Target, a GntR family transcriptional regulator from Burkholderiales (possibly a single domain of it): MSTKNEEISDSIREAVAAHRLLPGTQLREVSLGKLYGVSRTVVRQALQSLAREGLVDLTPGKIASVAKPTPKEARDTFDLRWAIERHSLEKLSQAHSKKDLAALRAHVKQERAARVGNDMEEVRRLGAGFHVLLARLAGNDLLAQTLDQLVGRIALILLLYQHEYDKHTECLQDEHAQLIALIESGSTEEALALLRSHLHTVEVSLGADAPDDEEADPHLSRALRRR

Starting design, an 85-residue minibinder: DRADQVFDFIRQNPWLHPPAPELYRSGALSGDDLFYLAMIAILLDDDDDLDEEQRRFYRRRADDIIERARRRSRRGRRRRRRRRR

Backbone model:
Amino acid sequence: MSTKNEEISDSIREAVAAHRLLPGTQLREVSLGKLYGVSRTVVRQALQSLAREGLVDLTPGKIASVAKPTPKEARDTFDLRWAIERHSLEKLSQAHSKKDLAALRAHVKQERAARVGNDMEEVRRLGAGFHVLLARLAGNDLLAQTLDQLVGRIALILLLYQHEYDKHTECLQDEHAQLIALIESGSTEEALALLRSHLHTVEVSLGADAPDDEEADPHLSRALRRR
Amino acid sequence: DRADQVFDFIRQNPWLHPPAPELYRSGALSGDDLFYLAMIAILLDDDDDLDEEQRRFYRRRADDIIERARRRSRRGRRRRRRRRR
């Protein structure tokens, strides 16, 4: 059984990863204590854990809030994401089992079902999950765990900076199915090119709509303005 | 039971989503969704904490959760009717 502070941090982490918490949202200790039925001290411990993960801003003298990654932190996060995902895709396109392909196809089937149901929250969750699954099947558990730990930060970055966030479902329709086909055929360069194109489109959105340097203040999410 | 605490928060904000307690009891709404709906109710209760864009965001997320739960509930009822004949 998890400790109470772990239950709180897990709940908030899951909410962040599900695109359910906006960057900058205040996380008041008293209110959270009432919600979870615990003391302020237990809530504070959970928020400290989330701050170490970069999901919460815990600045002395200020109310805790959901983190707002800077443009530089966003670029650094996507650089790390590319390093992990490029390696994973290279490994799987060069060597995979029938079981690997079946797992990836089953995941895409769930993605399609979520789209048919207009469950956009689930579409986003499964979309992120595909990339983590890809890394895990490539066989380097540390890289997969590292990518999994970035899911929350990536969600916050997308909410802050992605062009037309409300109209996009992260990946273009069928991109994940196309990646699987390229992995199956051993078409490594084509698979890398497709993945690179997808991530580049997101990175260009970061540069075009967010200031390129670290001094610029992040703007409200473009998705927030388009609602 | 933590559901009682969440029910109290949701009852205090009846404008948010009145069907949530029934949807939770029927199994169409998960406990995590119920806790998140209660969190939204807390966030929306204090106008000083959120601007209008943030309020629209959280209301939309709450609406999506409820609508998804309603669709699950409707499918469950149709399946039960077909089995009974």

The site centered on a target loop running from His19 through Arg20, Leu21 and Leu22 to Arg28. Beside it lay a helix bearing Ser31, Leu35 and Tyr36, and an acidic patch at Asp119 and Glu121. The binder met this surface with its first, third and fourth helices. All structures and binding changes described here were computed, and none was checked by experiment.

The first candidate, F57L+R60W, altered the fourth helix, where Phe57 lay against target Arg20, Leu22 and Leu159 and Arg60 had no lasting partner. It was expected to reduce affinity. Trp60 reached target Arg226, but Leu57 kept only Leu22, suggesting that the new contact could not replace the ring's coverage.

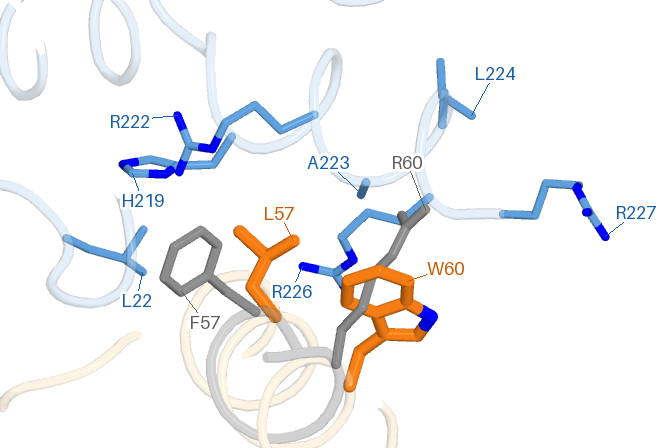
F57L+R60W with target Leu22 and Arg226, showing old side chains in gray, new ones in orange and target residues in blue. Only one of the repeated predictions is pictured each time, with dashes for its possible hydrogen bonds; the discussion ignores those that don't recur across predictions.

D32I+R71A replaced an aspartate near the similarly charged target Glu14 and an arginine that grazed target Gly117. The pair was predicted to be neutral. Ile32 only brushed target Arg20 and Ala71 engaged nothing, so both positions seemed peripheral.

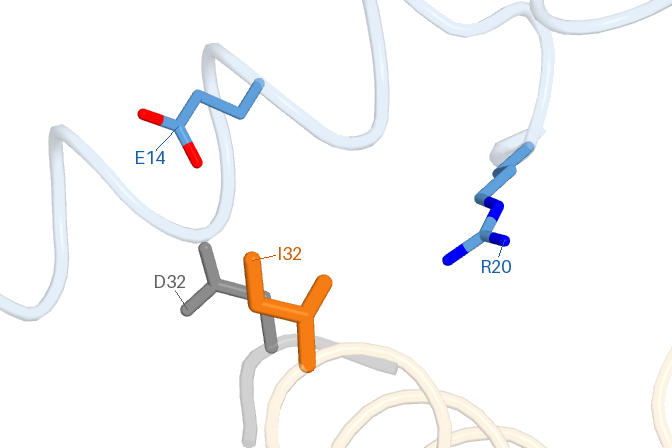
D32I with target Glu14 and Arg20.

In R2Y+A38I, the outgoing Arg2 rested on target Tyr36 near the positive Lys4, while Ala38 skimmed target Leu35. This was computed to be unfavorable. Both new side chains met target Leu35, but binder Ile42 lost it, perhaps because the added bulk crowded that spot.

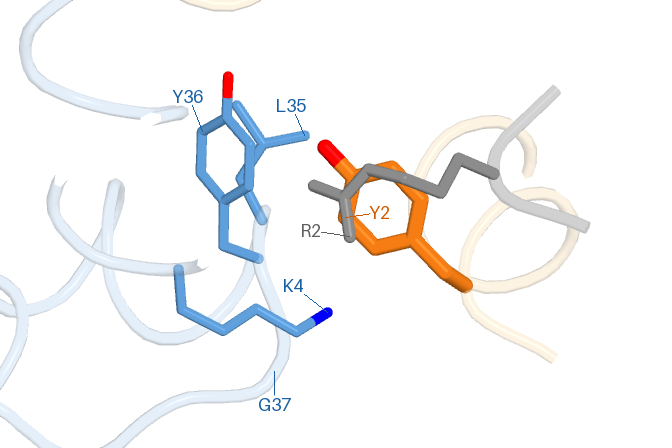
R2Y with target Lys4, Leu35 and Tyr36.

R2I+F35R changed the same arginine along with Phe35, which leaned on target Leu35. Predicted affinity stayed about level. Ile2 and Arg35 both lay against target Tyr36, the arginine's hydrocarbon stem possibly standing in for some of the lost ring.

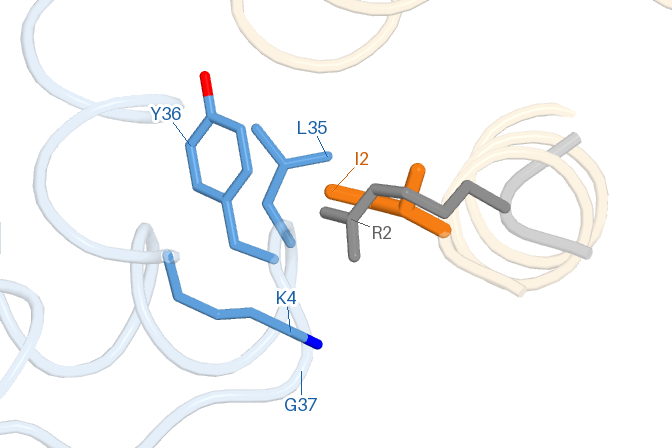
R2I with target Lys4, Leu35 and Tyr36.

Next came M39N+R68N. Binder Met39 touched target Leu35, and Arg68 formed salt bridges with target Asp119 and Glu121, despite the nearby Arg20. The candidate was predicted to be strongly deleterious, and the binder could not be placed reliably. Losing the hydrophobic contact, the charge pairing or both may have been responsible.

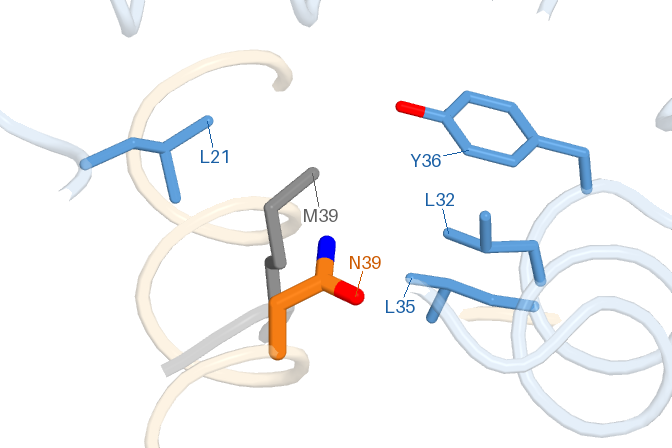
M39N with target Leu21, Leu32, Leu35 and Tyr36.

Y36R+Q54T involved binder Tyr36, which lay along target Arg20 and hydrogen-bonded to its backbone, and Gln54, which touched target Leu22. A large loss of affinity was expected. No trustworthy bound arrangement emerged. An arginine facing Arg20 would plausibly be repelled, although Q54T may have contributed.

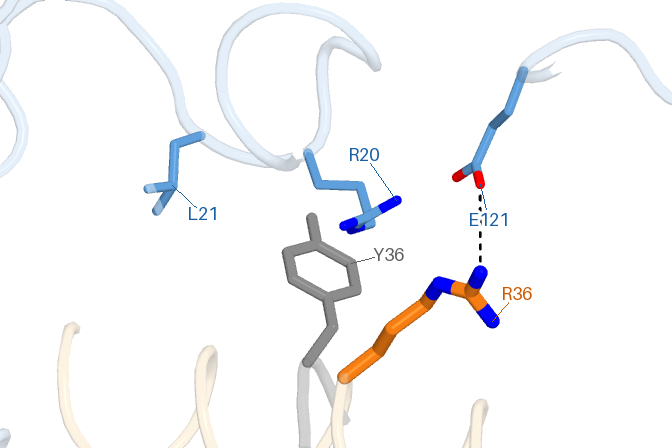
Y36R with target Arg20, Leu21 and Glu121.

F57L was then tried alone, removing the ring that spanned target Arg20, Leu22 and Leu159. It was expected to hurt. Leu57 again held only Leu22, so R60W was not needed for a predicted loss. Leucine apparently lacked the breadth for this surface.

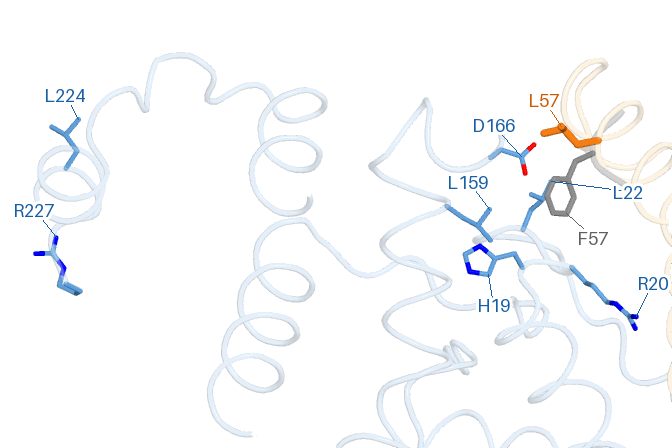
F57L with target Arg20, Leu22 and Leu159.

Q5R changed a first-helix glutamine that made only glancing contact with target Tyr36. The substitution was predicted to be beneficial, and this candidate became the parent sequence. Arg5 settled against target Gly37, although binder Arg2 let go of target Tyr36. The longer side chain probably reached the end of the target helix more easily.

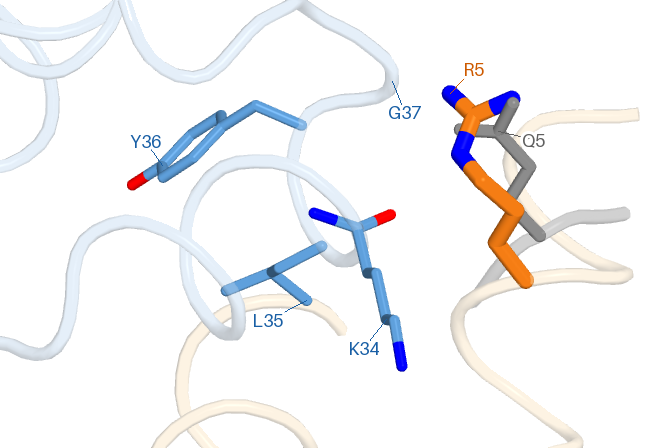
Q5R with target Leu35, Tyr36 and Gly37.

In this parent sequence, Phe57 touched target Leu22 and Arg68 still bridged to target Asp119 and Glu121. Changing both with F57L+R68H was computed to be highly unfavorable. Leu57 kept Leu22, but His68 found no partner, and other contacts shifted, with Arg5 leaving target Gly37. The drop exceeded that for F57L in the starting design, which pointed to the lost salt bridges.

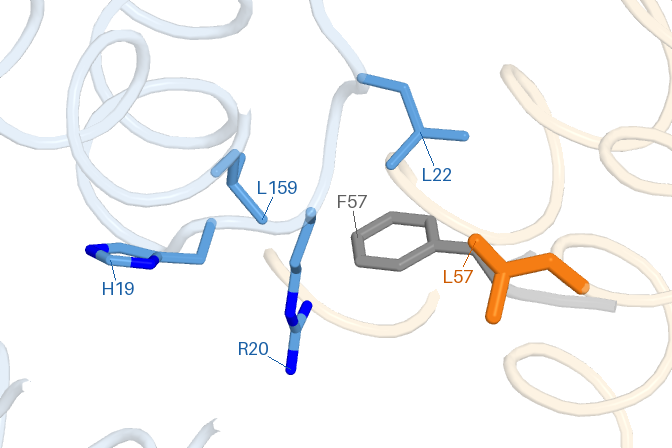
F57L with target Arg20, Leu22 and Leu159.

R5K exchanged the arginine lying on target Gly37 for another cation. Affinity was expected to fall. Lys5 made no persistent contact, implying that arginine's reach and flat guanidinium group mattered beyond its charge.

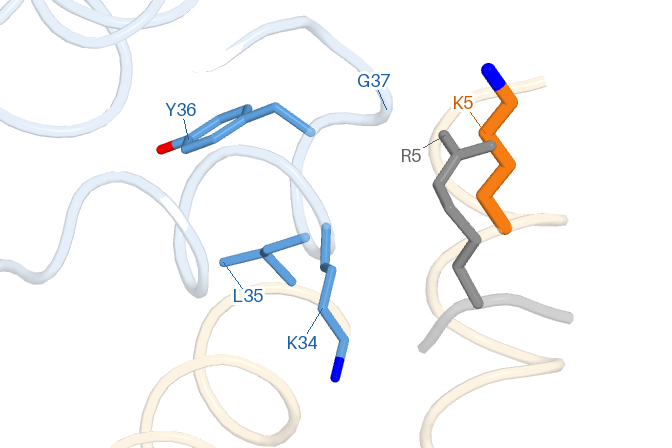
R5K with target Tyr36 and Gly37.

R61Y+I65W put aromatic rings on the fourth helix. Arg61 had hydrogen-bonded to the backbone of target His19, close to target Arg124, and Ile65 had just grazed target Arg20. The pair was expected to hurt severely, and its placement on the target was uncertain. The missing hydrogen bond and the extra bulk were both plausible causes.

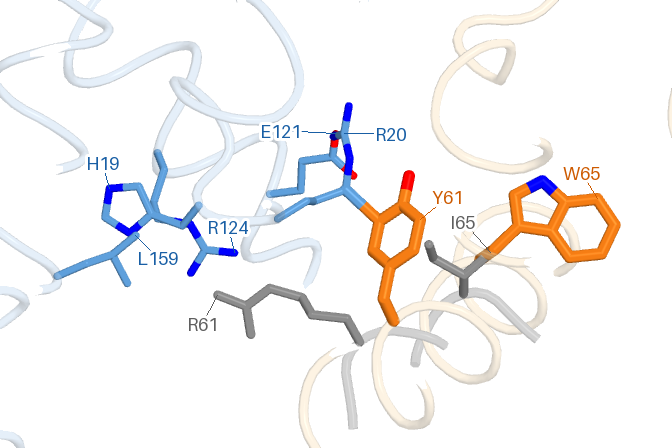
R61Y+I65W with target His19, Arg20 and Arg124.

A38G+D46E acted on the third helix, where Ala38 skimmed target Leu35 and Asp46 formed a salt bridge with target Arg28. It was expected to enhance affinity, and both substitutions were carried forward. Glu46 hydrogen-bonded to target Ser31, and binder Phe57 and Ile65 closed on target Arg20, while Asp49 lost Arg28 and Met39 lost Leu35. Glutamate's reach or the room left by glycine may have let the binder sit better.

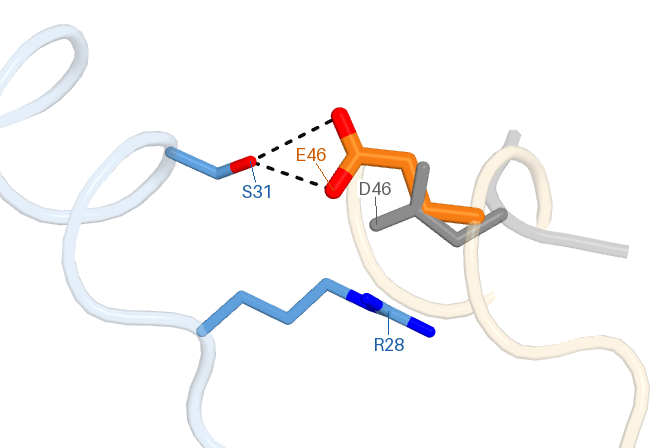
D46E with target Arg28 and Ser31.

F9I+F35L replaced Phe9, which covered target Lys34 and Leu35, and Phe35, by then against target Leu35 and Tyr36. This was computed to be favorable and gave the new parent sequence. Both smaller residues kept those partners and binder Met39 regained target Leu35, though Phe57 and Ile65 eased away from Arg20. Aliphatic side chains may have fitted more snugly together here, but neither substitution was tested alone.

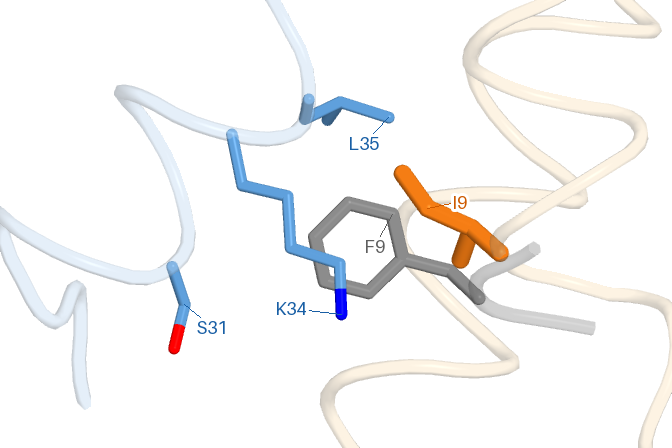
F9I with target Ser31, Lys34 and Leu35.

In D51E+Y58D, Asp51 was a loop residue with no regular partner. Tyr58 lay over target Leu21 and Leu22 and hydrogen-bonded to Thr25 and the Leu22 backbone. The prediction was strongly deleterious. Neither new residue engaged the target, and binder Asp49 lost a hydrogen bond to target Gln26. Tyr58 was the likelier source of the loss, since a short carboxylate could hardly reproduce its ring and distant hydroxyl.

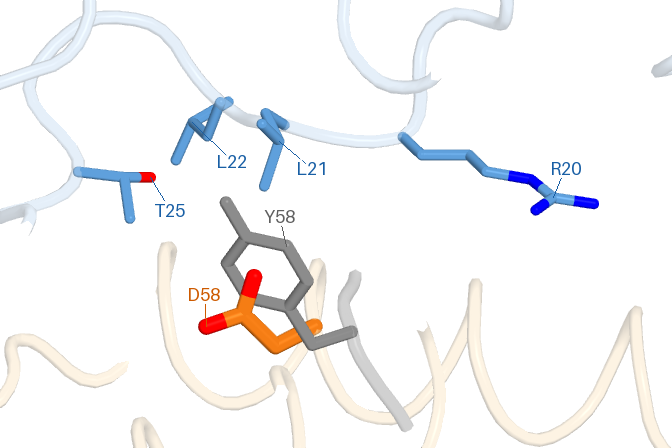
Y58D with target Leu21, Leu22 and Thr25.

R5D+F57I changed Arg5, which touched target Gly37 and now hydrogen-bonded to the target Tyr36 backbone, and Phe57, which touched target Leu22 and Leu159. The candidate was expected to reduce affinity. Asp5 only brushed Lys34 and Gly37, and Ile57 kept just Leu22. Both replacements seemed too short, even though binder Arg61 gained a hydrogen bond to the target Arg20 backbone.

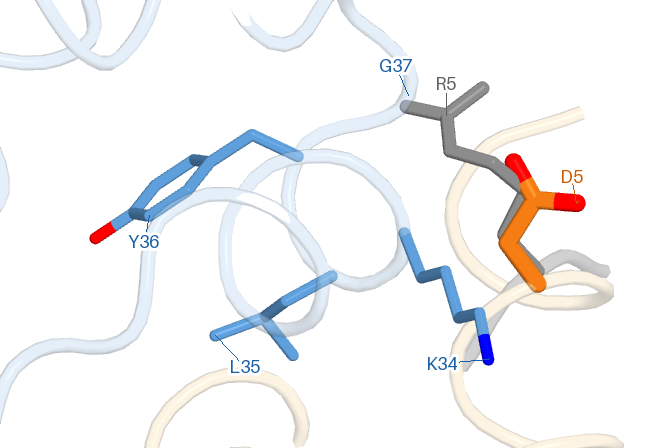
R5D with target Lys34, Tyr36 and Gly37.

I65V+I66L altered one isoleucine at the fringe of target Arg20 and another clear of the interface. It was predicted to be neutral, and the parent sequence stayed. The new residues were just as marginal, and a salt bridge between binder Arg60 and target Asp166 brought no evident benefit.

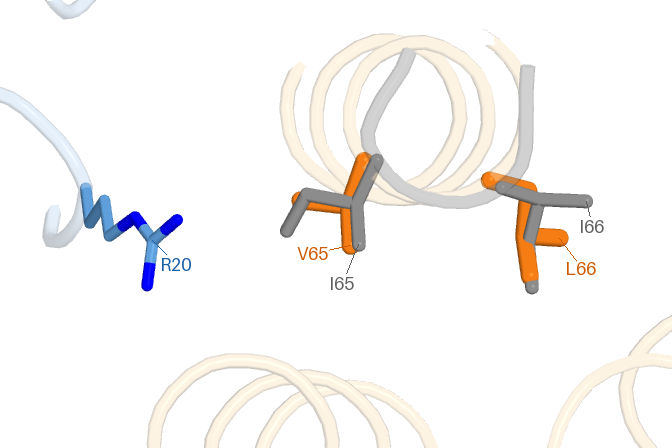
I65V+I66L with target Arg20.

L35V+G38D changed binder Leu35, which touched target Leu35 and Tyr36, and Gly38, which skimmed target Leu35. This was computed to be very unfavorable. Val35 kept both partners and Asp38 pressed against target Leu35, while binder Arg5 lost its contacts and Ile9 left target Lys34. A carboxylate on a hydrophobic patch may have displaced the first helix, though valine's poor helix propensity could also have mattered.

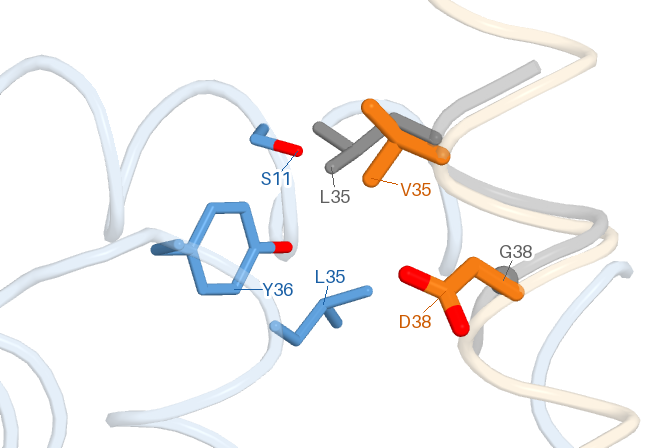
L35V+G38D with target Ser11, Leu35 and Tyr36.

The best design overall carried Q5R+F9I+F35L+A38G+D46E. It had a confidently modelled interface and was expected to bind far better than the starting design.

Final sequence: DRADRVFDIIRQNPWLHPPAPELYRSGALSGDDLLYLGMIAILLDEDDDLDEEQRRFYRRRADDIIERARRRSRRGRRRRRRRRR

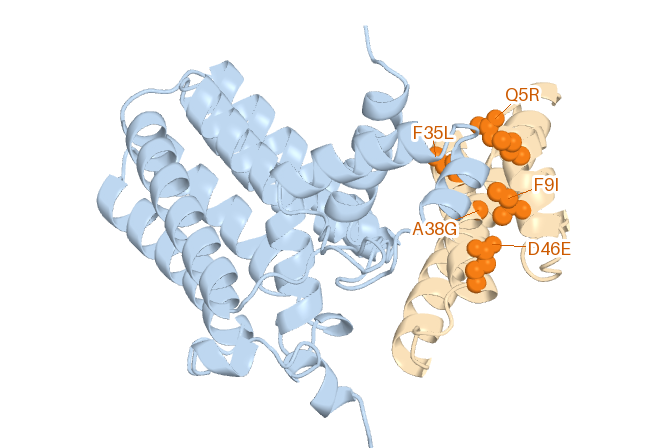
The final complex, with the target in pale blue, the binder in pale orange and side chains that differ from the start as orange spheres.

Taken together, the predictions favored a binder that gripped the target's loop with aromatic side chains: Tyr36 along Arg20, Phe57 across Leu22 and Leu159, and Tyr58 over Leu21 and Leu22. Around target Leu35 they favored aliphatic residues at binder positions 9, 35, 39 and 42, with little bulk at 38. Long polar side chains suited the edges, where binder Arg5 met target Tyr36 and Gly37, Glu46 met Ser31, Arg61 met the His19 backbone, and Arg68 met Asp119 and Glu121.

The predictions disfavored leucine at binder position 57 and lysine at 5, each tested alone. Evidence from paired substitutions also argued against removing binder Tyr36, Met39, Tyr58, Arg61 or Arg68, and against placing bulk or negative charge at position 38.